User: How can a helical minibinder cover a site that mixes oily side chains with arginines and exposed strand backbone? The target is a TonB C-terminal domain-containing protein from Roseivirga.

Target sequence: MKKLSLLLVIVLFASCGEEDLYIKPDGSDIQAAGIVSDDKSSSDQVFLMTEESPEFPGGMSNYNKFLRENLKYPEEAKNLGIEGNVYISFIVQETGELSDFEVVRSVGGGCDEEALRVLMDSPNWTPGKQGGKTVKTRMQIRTVFRL

Starting 94-residue binder: DEEEFEEFFQFFQFFPYNEEFYEQAREMFQEMVEEFMRENPGLTPEEIEEKIWDMFDSMPFEDFKMMNMFLNVMLEYMDEYEEEYEREEERRRQ

Expert: It has to pack against the oily patches while giving the polar groups partners to replace water. Initially, binder helix 3 lies against target Y87 and R105, helix 4 runs along the target strand from M139 to R142, and the earlier helices meet the target's N-terminal region. All structures and outcomes here are computed predictions and may not reflect real binding.

User: Is P16I+Q24Y+N68I predicted to improve on the parent sequence, our best design so far?

Expert: No, it is a step backward, with no reliable pose. In the parent, binder P16 has no stable contact, Q24 rests on target L21, and N68 hydrogen-bonds to the backbone of target Q140. Isoleucine's side chain cannot make that bond, which may contribute.

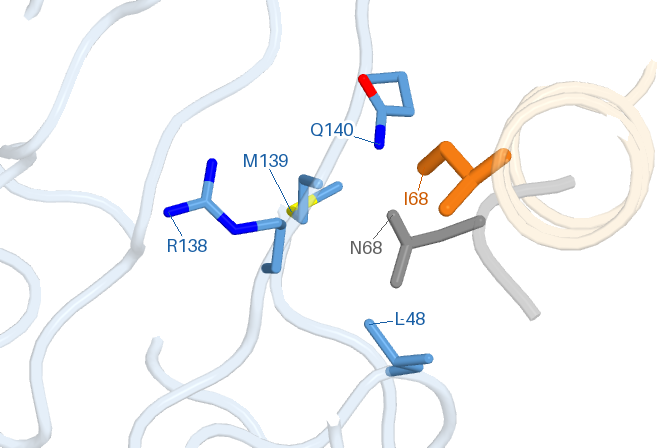
N68I near target M139 and Q140, with the old side chain gray, the new one orange and target residues blue. Each close-up shows one of several predicted models, with close polar atoms joined by dashes; the text follows the consensus of the predictions, so the two can differ.

User: Would predicted binding suffer with W53K+M55L+S58F?

Expert: Yes, severely, and the variant cannot be placed with confidence. Of these binder residues, only W53 has steady contacts, lying against target Y87, V104 and R105. Lysine removes the ring and brings positive charge toward an arginine, a plausible cause.

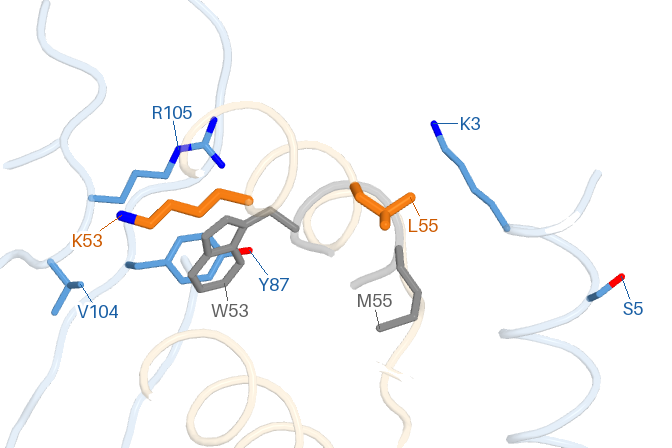
W53K and M55L with target Y87, V104 and R105.

User: Is tighter or looser binding expected after Y22M+E39I+L71H?

Expert: Much looser, again without a dependable pose. Binder E39 has no regular partner, but Y22 covers target I35, and L71 sits on target Y87 and Q140. Losing a ring at one patch or adding polarity at the other could be responsible.

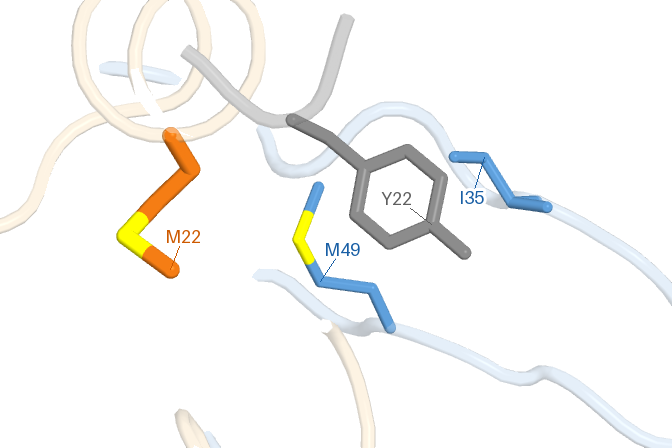
Y22M laid onto the parent's pose, beside target I35 and M49.

User: Is F11L+E35D+L71F predicted to bind more strongly?

Expert: No, more weakly. Binder position 11 loses target F13, position 35 remains unengaged, and F71 keeps leucine's partners, target Y87 and Q140. The lost aromatic contact may matter, but the pose also shifts and gains hydrogen bonds to the target backbone, so the cause is unclear.

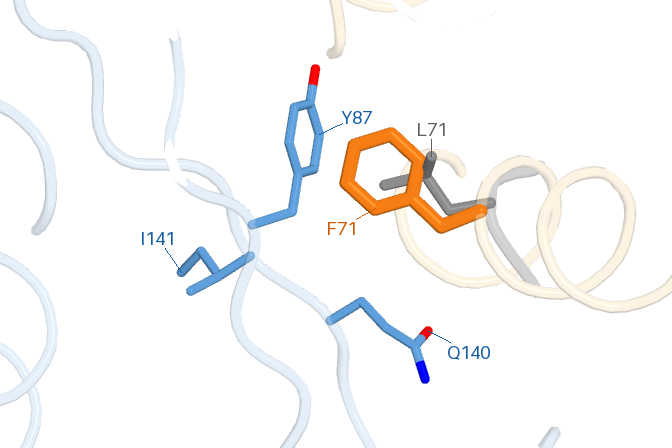
L71F beside target Y87, Q140 and I141.

User: Does the model favor N18D+E50D+L75V over the parent sequence?

Expert: No, it fares worse. Binder position 18 still only grazes the target. The shorter D50 loses the salt bridge to target R105, and V75 no longer reaches target Q140. Either loss of reach might contribute.

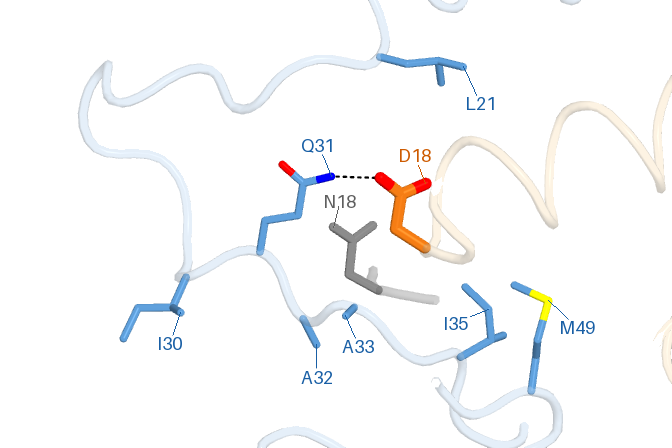
N18D near target A33 and M49.

User: Would F15N+E31R+F64L hurt predicted binding?

Expert: No, it holds steady. Binder position 15 gives up target F13, and 31 has no lasting contact either way. L64 loses target M139 but stays against target M60, W125 and I141, suggesting that this hydrophobic pocket can accept a nonaromatic side chain.

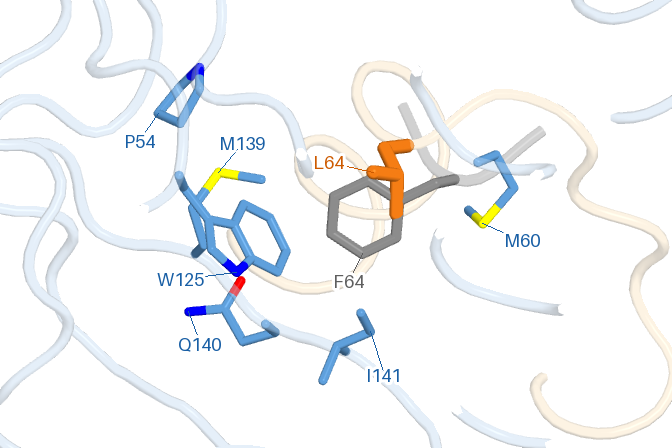
F64L among target M60, W125, M139 and I141.

User: Does modelled binding tighten or loosen with E4A+E19H+E31I?

Expert: Neither, really. Binder positions 4 and 31 remain unengaged, while 19 goes from brushing target A33 and M49 to brushing target Q31. These glutamates seem to contribute little.

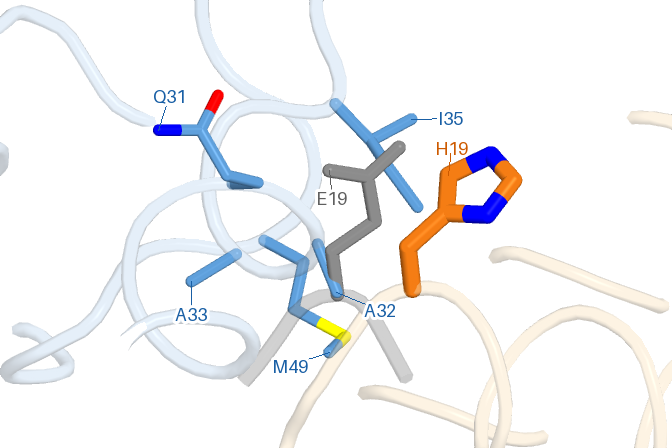
E19H near target Q31, A33 and M49.

User: Should we expect stronger binding from F8L+E35A+L71W?

Expert: No, it appears comparable. Binder position 8 trades a glancing contact with target V9 for packing on target L6, and 35 stays uninvolved. W71 adds target V104 and a hydrogen bond to target Q140, but binder N72 and L75 lose their hold on that glutamine. The gains and losses may cancel.

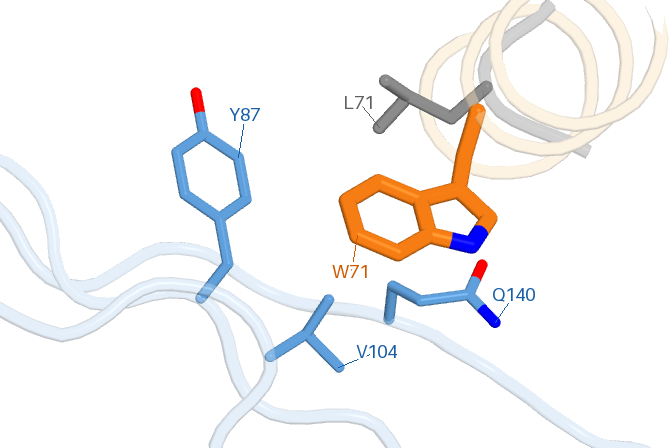
L71W with target Y87, V104 and Q140.

User: Is Y22I+M32W+D57E a predicted improvement?

Expert: No, it is roughly equal. Binder position 22 moves from target I35 to M49, and 32 leaves target V9. Like aspartate, E57 hydrogen-bonds to target N85 and Y87 and pairs with target R105. The longer acid seems tolerated, although binder F56 loses its backbone bond to target R142.

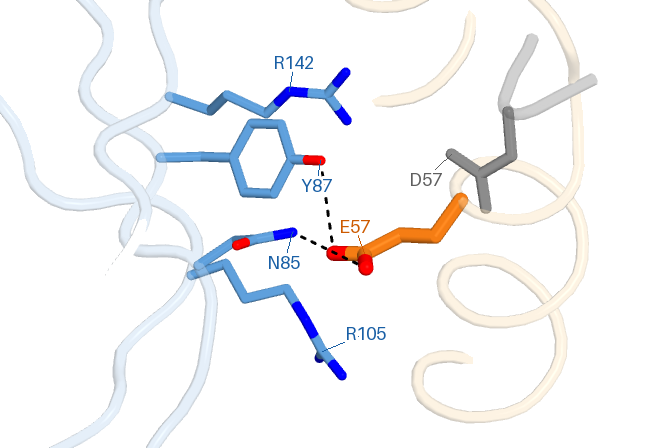
D57E with target N85, Y87, R105 and R142.

User: Is binding expected to suffer with E2Q+D54K+D57E?

Expert: No, it stays about level. Binder position 2 remains unengaged, 54 loses its salt bridge to target R105, and 57 loses its hydrogen bonds to target N85 and Y87. E57 still pairs with that arginine, so perhaps not every surrounding acid is needed.

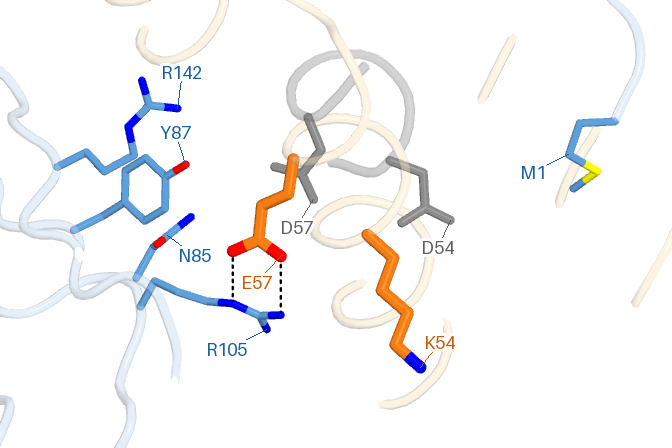
D57E and D54K near target N85, Y87 and R105.

User: Tighter or looser, in the prediction, after Q30R+W53F+E76A?

Expert: Much tighter, and this becomes the parent sequence. Binder positions 30 and 76 have no steady contacts before or after, while F53 keeps tryptophan's partners, target Y87, V104 and R105. The smaller ring may seat better as the pose shifts, and the other edits make the acidic binder less negative. The contacts alone do not explain the gain.

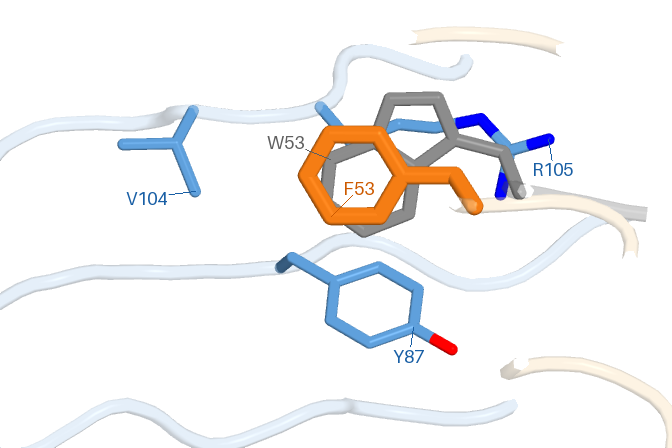
W53F against target Y87, V104 and R105.

User: Is D63Q+F64M+F70Q predicted to bind more strongly than this new parent?

Expert: No, more weakly. Binder position 63 stays unengaged, and Q70 only skims target V9. Where F64 meets target M60, M139 and I141, methionine retains just I141. Poorer pocket filling in this combination could contribute, as could making position 70 polar.

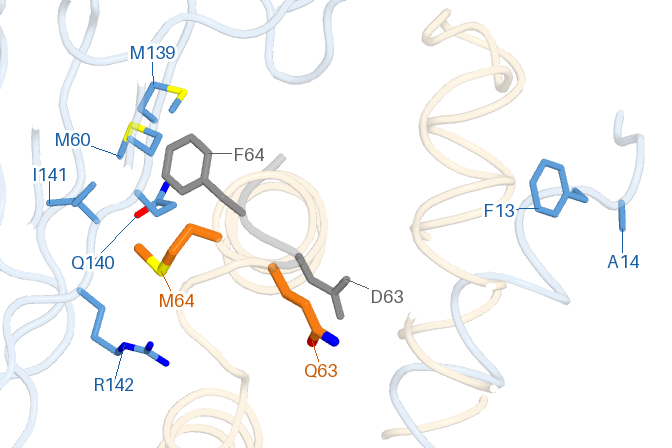
F64M and D63Q near target M60, M139 and I141.

User: Does F21L+K65F+L71Y come out ahead in the prediction?

Expert: No, far behind. Previously unengaged, binder position 21 picks up target F13, and 65 picks up target M49 and S53. However, Y71 swaps target Y87 for V104, and binder N72 loses its bond to the backbone of target R138. The added packing may come at the cost of helix 4's alignment.

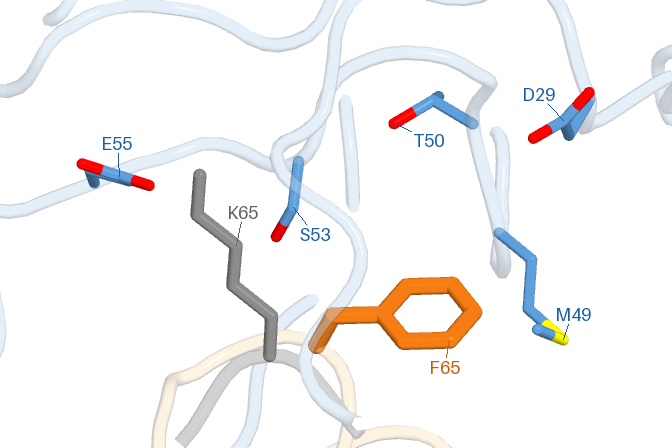
K65F near target M49, S53 and E55.

User: Would N18I+P60I+N72H weaken modelled binding?

Expert: Yes, greatly. Binder I18 turns a light touch on target M49 into packing, and I60 newly grazes target A14. H72 still rests on target L48 but loses asparagine's hydrogen bonds to target Q140 and the backbones of target L48 and R138. The ring probably cannot reproduce the amide's geometry, though removing the loop proline may also hurt.

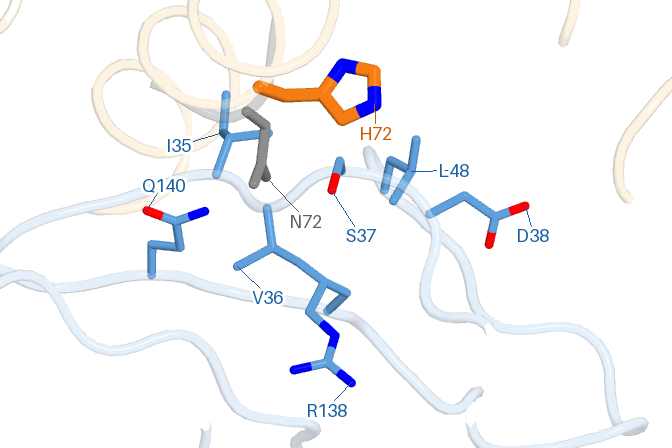
N72H beside target L48, R138 and Q140.

User: Which way does predicted binding move with Y17V+F21I+P60I?

Expert: It becomes much looser. Binder position 17 moves from target I30 to M49, 21 stays unengaged, and I60 just brushes target R142. Binder M67 loses that arginine, and N72 loses its bond to target R138. Both trials containing P60I fare badly, hinting that proline shapes the loop leading into helix 4.

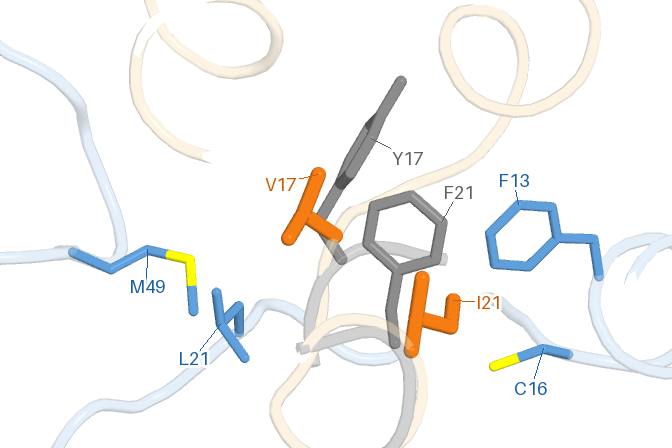
Y17V and F21I near target F13 and M49, with the old binder laid onto the new pose.

User: Is stronger binding predicted for Y22A+F56I+E62N?

Expert: No, weaker. Binder A22 loses tyrosine's packing on target I35 and M49, probably for lack of reach. Position 56 loses its backbone hydrogen bond to target R142, and 62 remains uninvolved. A new salt bridge from binder D57 to that arginine apparently does not compensate.

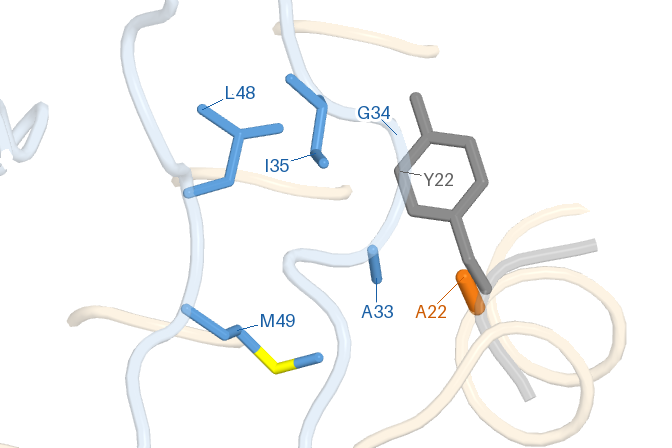
Y22A near target I35 and M49.

User: Is E50S+F64M+N68S expected to improve on the parent sequence?

Expert: Yes, it is an improvement and becomes the parent sequence. Binder S50 gives up the salt bridge to target R105, while binder F53 gains a backbone hydrogen bond to it. M64 keeps target M60 and I141 and trades target M139 for Y63. S68 keeps its bond to the backbone of target Q140 and now packs on that residue too.

The small serine may let helix 4 settle against the strand. Since F64M also appears in a weaker variant, its value may depend on the accompanying edits.

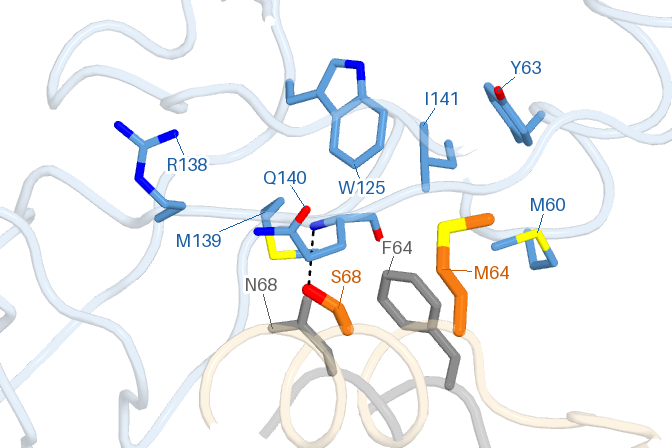
F64M and N68S with target M60, Y63, M139, Q140 and I141.

User: Would R26T+F56I+E88L cost any predicted binding?

Expert: Yes, a great deal, and the contacts do not show why. Binder positions 26 and 88 remain unengaged, and I56 keeps both the packing on target Y87 and the backbone bond to target R142. Both trials containing F56I fare worse, so perhaps its branched side chain suits helix 3 poorly.

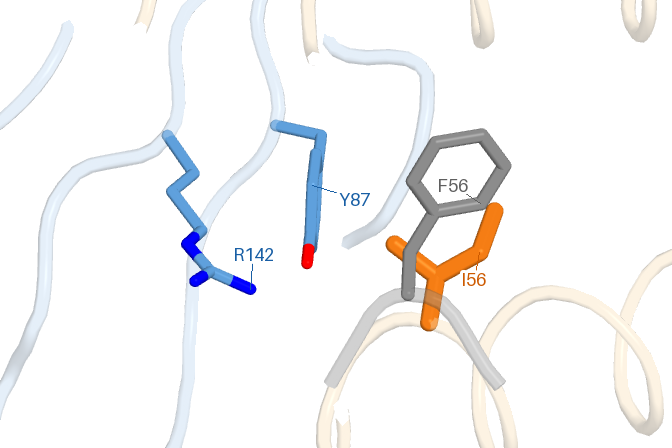
F56I beside target Y87 and R142, with the old binder laid onto the new pose.

User: Which design is best overall?

Expert: The one carrying Q30R+E50S+W53F+F64M+N68S+E76A. It has a confidently modelled interface and is predicted to bind far better than the start.

Final binder: DEEEFEEFFQFFQFFPYNEEFYEQAREMFREMVEEFMRENPGLTPEEIESKIFDMFDSMPFEDMKMMSMFLNVMLAYMDEYEEEYEREEERRRQ

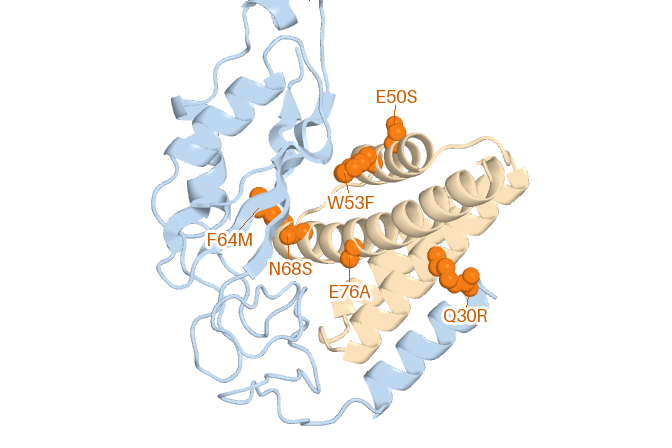
The final complex, with the target pale blue, the binder pale orange and side chains that differ from the start as orange spheres.

User: What does this target want from a binder?

Expert: The predictions favor an interface carried by helices 3 and 4, though edits made in groups leave individual contributions uncertain. On binder helix 3, they favor phenylalanine at 53 and 56 against target Y87, and an acid at 57 facing target R105. Salt bridges from binder positions 50 and 54 seem dispensable.

On binder helix 4, they favor a hydrophobic residue at 64 for the pocket around target M60 and I141, and a small polar one at 68 for the backbone of target Q140. Leucine suits 71 and 75, with tryptophan tolerated at 71, and asparagine at 72 links target L48, R138 and Q140. Binder position 22 seems to need a sizeable side chain, such as tyrosine, near target I35 and M49.

The predictions caution against lysine at binder position 53, isoleucine at 56, 60 or 68, histidine at 71 or 72, and phenylalanine or tyrosine at 71. Above all, they disfavor extra packing that comes at the expense of the hydrogen bonds along the target's strand.